Scientist: The target is a SAM-dependent methyltransferase from Sphingomonadales: MHYPYIAPAGIVWMAPATSGWGTLVQGAQDRAEKDRRWPAMLRKLKGLRKRGRRAIRIVDADCGAGELLMHAVRRAREMGFVAIEGRGIDADPHLIASARRAAARHGDPAIGLVFEQDDMDKVLREEAEYPADLLLCPASDTDARELKALARTAADTVLWDRKSKPERGS

The starting nanobody, numbered sequentially along its chain, is: EVQLLESGGGEVQPGGSLRLSCAASGFTIGRYIMHWYRQAPGKQREWVSTILDNGNTNYAESVKGRFTISRDNAKNTLYLQMSSLRAEDTAVYYCAREGFGRGGPVVWGQGTLVTVKP

Structure prediction before any mutation:
């Protein structure tokens, strides 16, 4: 892992802000909970806590502005995890800059978030050396057998986003 | 080959202080989440404190304000500075390296006994 965590501590989540800032935070939570993977993410977090786990590592390989990952780590904290690591990767530097600004306002010492512009394949290979509990992956194209195999080495549980392409039914 | 060795335990009077050390070998301590746990006789092992790889620290409510977790990456050593000790702090103290997913189990040290005499 060669990305330093240089953001200052003291990130304020859900803190009162200007009316526009507060509204954006609420919308971000609503969007995260509409992600089709959200129920499975919650089941994973709850299952780990029920088994007595107090620490968790979550990787989002296509994190966007970080809304899903940040919401997941917040929910993990509410469940009683005392050490939560989150790593978000996206190819778009504007999304990563936005994610870093949001994360820098987070004030929970139990949560460590890192957002980085990087390549998904490279990150998955790095994570295979120290597999995460939960990996969130974007929808993949057809013939992604090698990528799916790599992702399974990078985490205990891998959740793939779904494409919205309709199938021809019978 | 991954090993954790605690030291610094002993007997102390109420209100006293002790510093526990945990020497790590076989890995770089600063790259991992590290914990202190403790286990009193006849009780389940309970979480005491954590330091994350980014340096953030977190504490069980029962020790907040009295205990300080820290590390020295150059010495590859984790510390627990304990002050204002109470009878209920009597326990075997364990350092632990956190494991995730299928990356392996939590690695535990052998423990060091802290006794707070009444």
């Amino acid at each position: 892992m060669h990305y330093p965590y240089i953001a200052p501590a003291g990130i304020v989540w859900m803190a009162p802000a200007t009316s526009g800032w507060g509204t954006l935070v609420q919308g971000a939570q609503d969007r995260a909970e509409k992600d089709r993977r959200w129920p499975a993410m919650l089941r994973k977090l709850k299952g780990l806590r029920k088994r007595g786990r107090r620490a968790i590592r979550i990787v989002d390989a296509d994190c966007g502005a970080g809304e899903l990952l940040m919401h997941a780590v917040r929910r993990a904290r509410e469940m009683g995890f005392v050490a939560i690591e989150g790593r978000g990767i996206d190819a778009d530097p504007h999304l990563i800059a936005s994610a870093r600004r949001a994360a820098a306002r987070h004030g929970d010492p139990a949560i460590g978030l890192v957002f980085e512009q990087d390549d998904m394949d490279k990150v998955l290979r790095e994570e295979a050396e120290y597999p995460a509990d939960l990996l969130l992956c974007p929808a993949s194209d057809t013939d992604a057998r090698e990528l799916k195999a790599l992702a399974r080495t990078a985490a205990d549980t891998v959740l793939w986003d779904r494409k919205s392409k309709p199938e021809r039914g019978s | 080959e991954v090993q954790l060795l605690e030291s610094g335990g002993g007997e102390v009077q109420p209100g006293g202080s002790l510093r526990l050390s945990c020497a790590a070998s076989g890995f770089t301590i600063g790259r991992y989440i590290m914990h202190w746990y403790r286990q009193a006789p006849g009780k389940q092992r309970e979480w005491v404190s954590t330091i994350l790889d980014n340096g953030n620290t977190n504490y069980a409510e029962s020790v907040k304000g009295r205990f300080t977790i820290s590390r020295d990456n150059a010495k590859n050593t984790l510390y627990l500075q304990m002050s204002s000790l109470r009878a209920e702090d009597t326990a075997v103290y364990y350092c632990a390296r956190e494991g995730f997913g299928r990356g392996g189990p939590v690695v535990w040290g052998q423990g060091t006994l802290v006794t707070v005499k009444p």

Colleague: Every structure here, and every gain, loss or tie in binding, is computed rather than measured.

Scientist: Would you expect G101N with G103F to loosen the binder's hold on the target?

Colleague: Yes, the predicted hold loosens greatly. In CDR3, G101 makes a backbone hydrogen bond to target D133, while G103 grazes target P131. The variant cannot be placed reliably on the target. The loop may need glycine's small size or flexibility, though neither swap can be blamed alone.

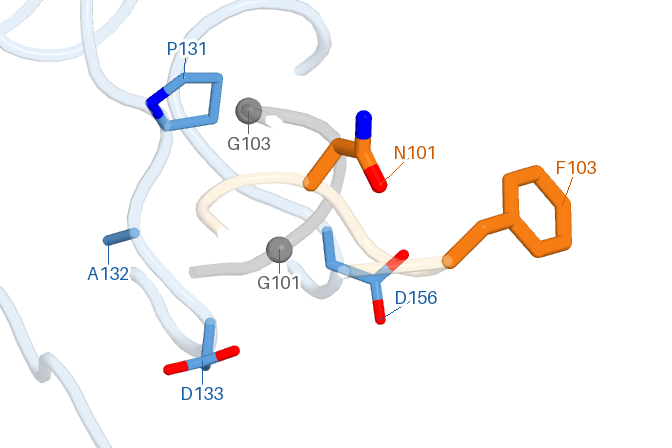
G101N and G103F near target P131, A132, D133 and D156, with old side chains gray, new ones orange and target residues blue. Each close-up shows one of several predicted models, with close polar atoms joined by dashes; the discussion ignores those that don't recur across predictions.

Scientist: Can you tell me whether R31G with I33V improves affinity?

Colleague: No, predicted affinity drops sharply. In CDR1, R31 has no lasting target contact, while I33 rests against target A83 and E85. Again no reliable binding position emerges. Valine may fill that space poorly, or glycine may slacken the loop.

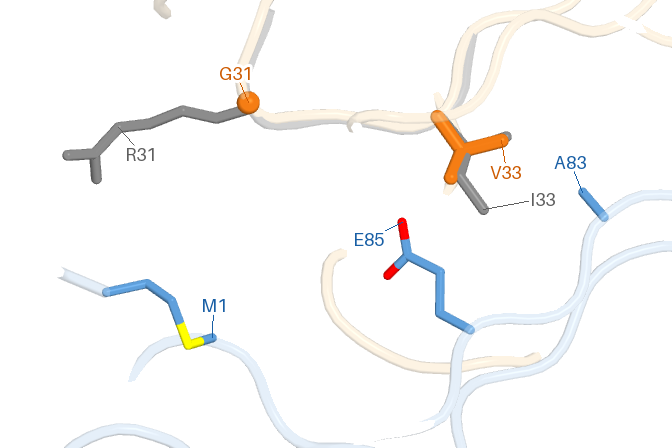
I33V and R31G, overlaid on the earlier design's pose, with target M1, A83 and E85.

Scientist: What's the likely effect of N54S?

Colleague: A predicted gain in binding, making this the running best. In CDR2, asparagine only brushes target G112, and serine brushes both G112 and E85. Such faint contacts don't explain the gain.

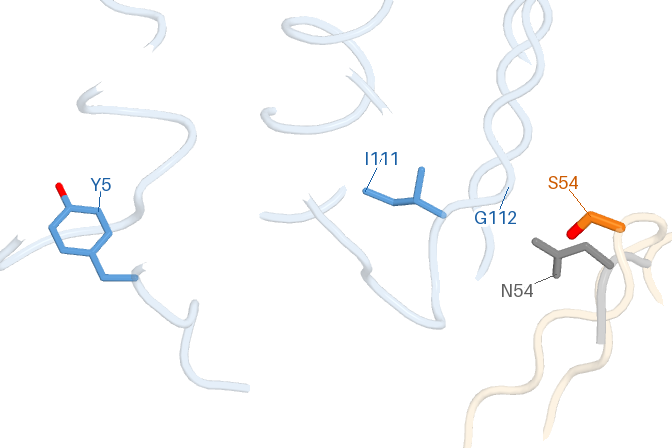
N54S with target Y5, I111 and G112.

Scientist: Is the variant with G30S and D53R a stronger binder than the running best?

Colleague: Yes, it is predicted to be stronger, and both swaps carry forward. Binder position 30, in CDR1, makes no steady contact either way. In CDR2, D53 forms a salt bridge with target R57 but sits near the negative E85. Arginine reverses this, pairing with E85 near the positive R57, and keeps the backbone hydrogen bond to E85. Binder N58 also gains contact with target P109. The longer, positive side chain may suit these strands better, but this step doesn't isolate it.

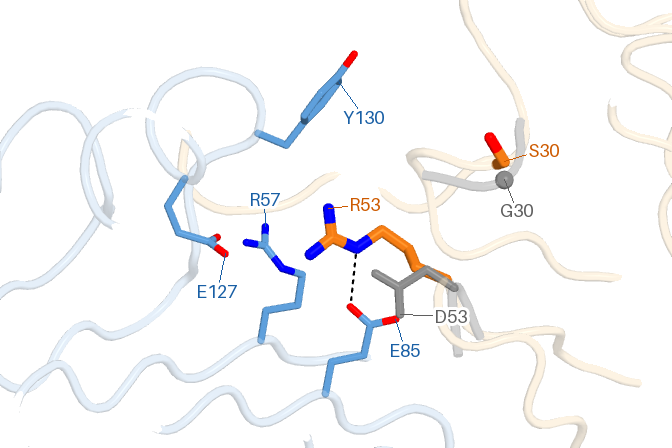
D53R and G30S with target R57, E85, E127 and Y130.

Scientist: Does F27I with I33F enhance binding?

Colleague: Yes, modelled binding improves, and both are kept. Neither residue at binder position 27 engages the target steadily. Where I33 reaches target A83 and E85, F33 also covers A55, I56, R57 and I84. Binder E98 gains a hydrogen bond to the target's A55 backbone, although binder Y37 and N58 lose their packing against target R54 and P109, respectively. A broad ring lying across two strands is a plausible reason, though F27I may contribute.

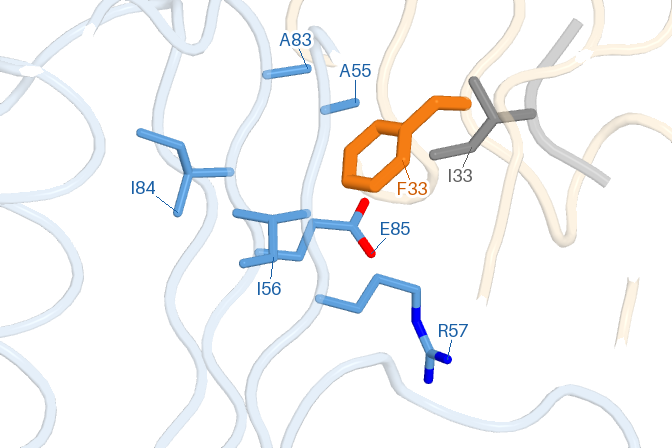
I33F with target A55, I56, R57, A83, I84 and E85.

Scientist: Give a verdict on E98Y: tighter, looser or the same?

Colleague: Much looser, by prediction. E98, in CDR3, forms a salt bridge with target R53 and hydrogen bonds to the backbone of target R54 and A55. Tyrosine merely skims target G52, R54 and A55, and the binder's own R53 loses its bridge to target E85. This site appears to favor a carboxylate, which can both pair with arginine and accept backbone hydrogen bonds.

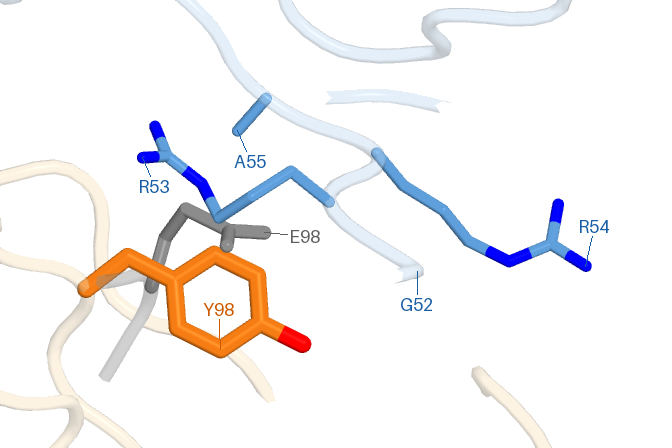
E98Y with target G52, R53, R54 and A55.

Scientist: Would you expect T50R to loosen the hold?

Colleague: Yes, the computed hold is far looser. T50, in CDR2, sits against target A83. Arginine instead contacts target V82 and bonds to its backbone, and the binder shifts. Binder W47 and N58 lose their V82 contacts, and F33 loses target I56. Despite some new contacts elsewhere, arginine seems too long to fit without displacing its neighbors.

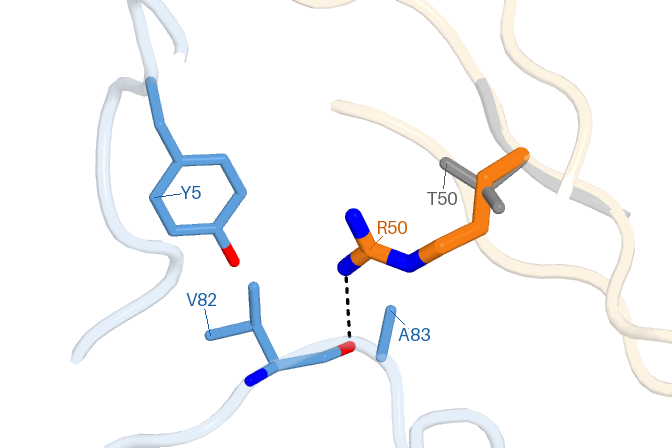
T50R, with the old binder overlaid on the new pose, beside target Y5, V82 and A83.

Scientist: Does affinity improve with L52V and F100Y together?

Colleague: No, expected affinity falls steeply. Binder L52 touches target A83 and I111, whereas valine reaches only A83. Either ring at binder position 100 lies against target P131, and binder R53 gains a salt bridge to target E127. The shorter reach or the added hydroxyl could be responsible.

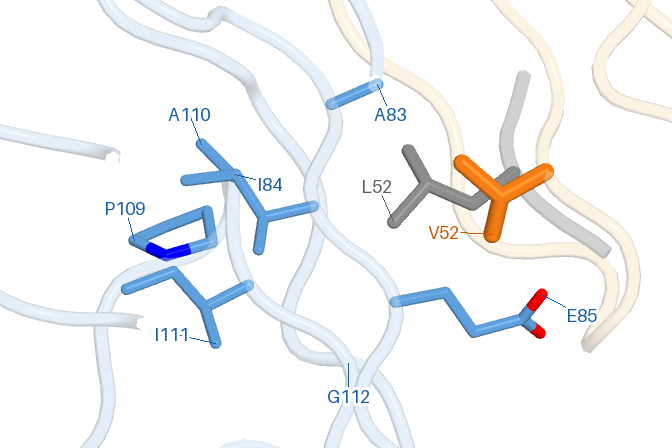
L52V with target A83 to E85 and P109 to G112.

Scientist: What is P105G likely to do?

Colleague: It gives a predicted gain and joins the running best. This CDR3 proline has no stable target contact, and glycine only grazes target R53. Elsewhere, binder N58, E98 and F100 gain packing against target P109, R54 and R57, respectively, while binder L52 loses target I111. Removing proline's constraint may let the loop settle better.

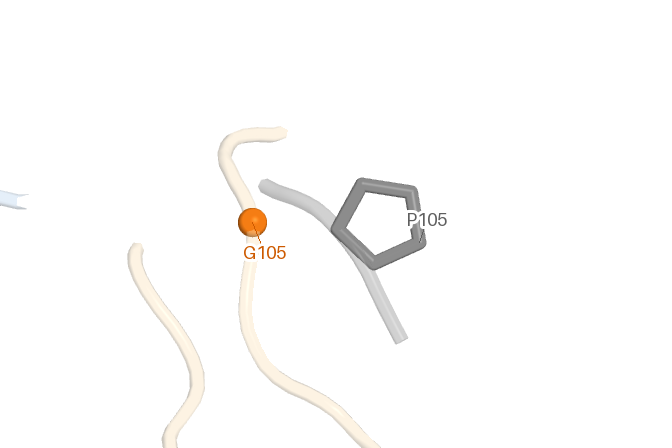
P105G, with no target residue close enough to be drawn.

Scientist: Is the variant with N58F and G104P stronger than the running best?

Colleague: No, it is modelled as far weaker. N58, in CDR2, hydrogen bonds to the target's V82 backbone and lies against P109 and A110. Phenylalanine cannot make that side-chain bond, and meets target A83, A110 and I111. Proline at binder position 104 loses glycine's light touch on target R53. The binder shifts, with F33 and L52 both leaving target A83. Either the bulky ring or a stiffer CDR3 could cause this.

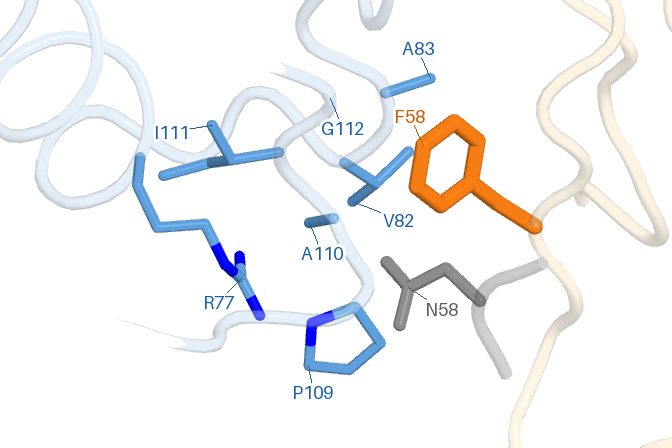
N58F with target R77, V82, A83 and P109 to G112.

Scientist: Does G104I enhance binding?

Colleague: No, predicted binding is about the same, so glycine stays. Isoleucine loses the faint contact with target R53 and makes no steady replacement. That contact seems dispensable, although tolerating isoleucine doesn't imply tolerating proline.

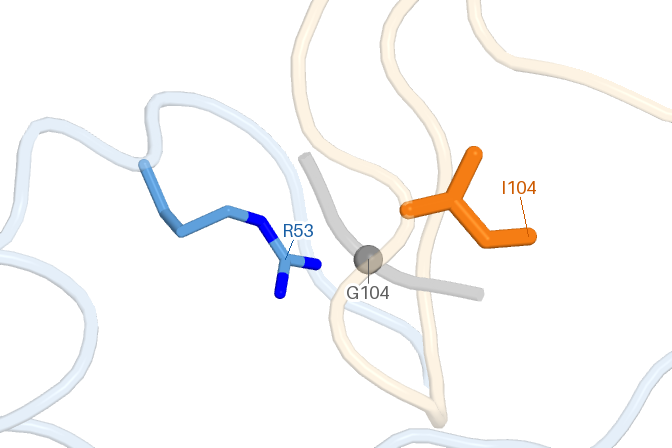
G104I with target R53.

Scientist: Your verdict on N58Y: tighter, looser or the same?

Colleague: Far looser in the prediction. Like asparagine, tyrosine bonds to the target's V82 backbone and contacts P109 and A110. However, binder N56 loses its hydrogen bond to the target's I111 backbone, and binder E98 loses packing against target R53. Together with the N58F step, this suggests that a large ring here disturbs the surrounding fit.

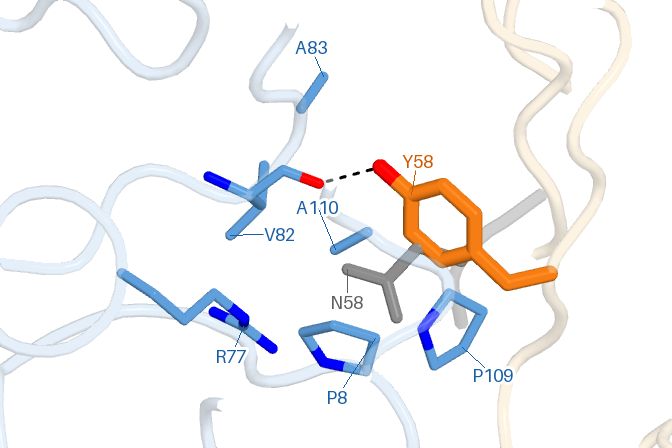
N58Y with target P8, R77, V82, A83, P109 and A110.

Scientist: Would L52G loosen the binder's hold?

Colleague: Yes, the modelled hold loosens a great deal. Leucine now rests on target A83 and E85, while glycine scarcely reaches E85. New contacts from binder Y37, T50 and N56 don't compensate. As with valine, a smaller residue probably covers too little of this strand.

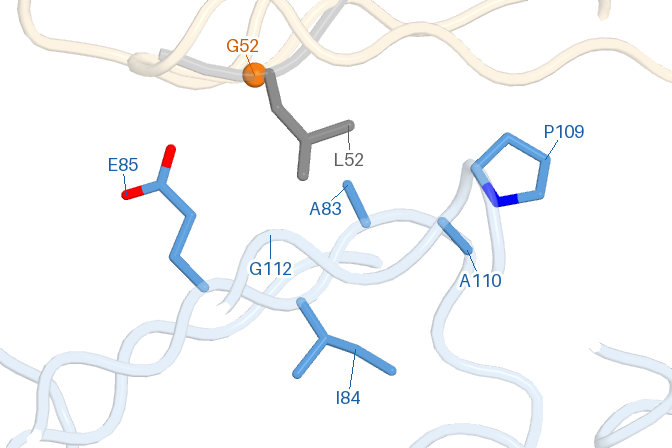
L52G with target A83, I84, E85, P109, A110 and G112.

Scientist: Tell me whether S54N improves affinity.

Colleague: No, computed affinity is roughly steady, and serine stays. Binder S54 now makes a backbone hydrogen bond to target E85, whereas asparagine just brushes E85 and G112. Serine's earlier advantage doesn't reappear, so it may depend on the surrounding residues, which have since changed.

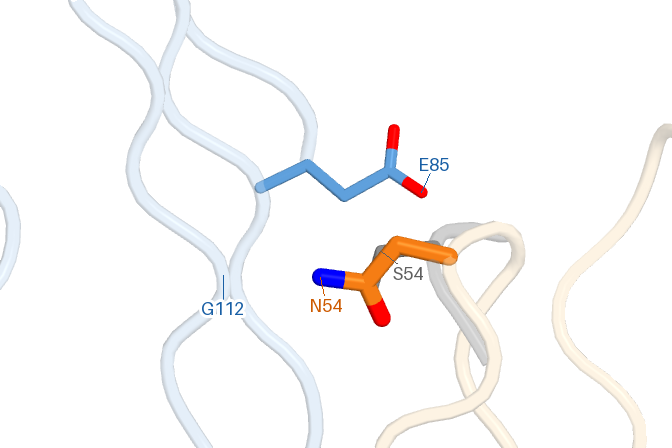
S54N with target E85 and G112.

Scientist: What's the likely effect of E98L with G99D?

Colleague: A large predicted loss. Leucine gives up E98's salt bridge to target R53 and its bonds to the target backbone, leaving a glancing contact with A55. Aspartate loses G99's backbone hydrogen bond to target R53 and hardly meets it. Binder F100 also loses target P131. The swaps can't be separated, but moving the negative charge one position along doesn't restore the pairing.

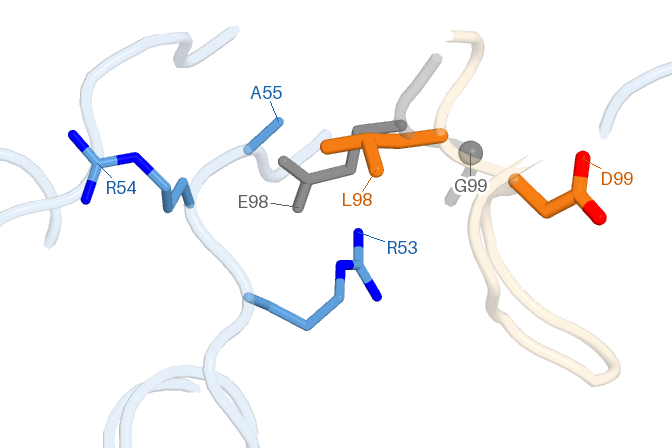
E98L and G99D with target R53, R54 and A55.

Scientist: Which design is best overall?

Colleague: The one carrying F27I, G30S, I33F, D53R, N54S and P105G. It is predicted to bind far better than the start, with a confidently modelled interface. Its sequence is: EVQLLESGGGEVQPGGSLRLSCAASGITISRYFMHWYRQAPGKQREWVSTILRSGNTNYAESVKGRFTISRDNAKNTLYLQMSSLRAEDTAVYYCAREGFGRGGGVVWGQGTLVTVKP

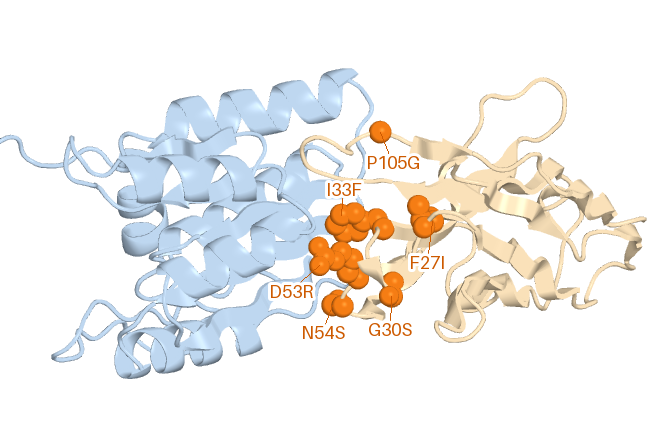
The whole final complex, with the target pale blue, the binder pale orange and side chains that differ from the start as orange spheres.

Scientist: What does this target want from a binder?

Colleague: The predictions favor broad hydrophobic cover over the target's strands around A55, A83 and E85, supplied by an aromatic ring at binder position 33 and leucine at 52. They favor glutamate at 98, which engages target R53 and the adjacent backbone, and a compact asparagine at 58, bonded to the target's V82 backbone. Arginine at binder position 53 sits against target E85, though its gain comes alongside another swap and its salt bridge is absent from the final model.

Around these, binder R31 and Y32 meet target Y130, framework W47 meets target V82, and N56 bonds to the target's I111 backbone. In CDR3, the F100 ring covers target R57 and Y130 to A132, flanked by glycines whose backbones bond to target R53 and D133. Glycine is also favored over proline at 105.

The predictions argue against arginine at binder position 50, rings at 58, shrinking 52 and removing the carboxylate at 98. Paired swaps also suggest caution about shrinking 33 or replacing the glycines at 99, 101 and 103.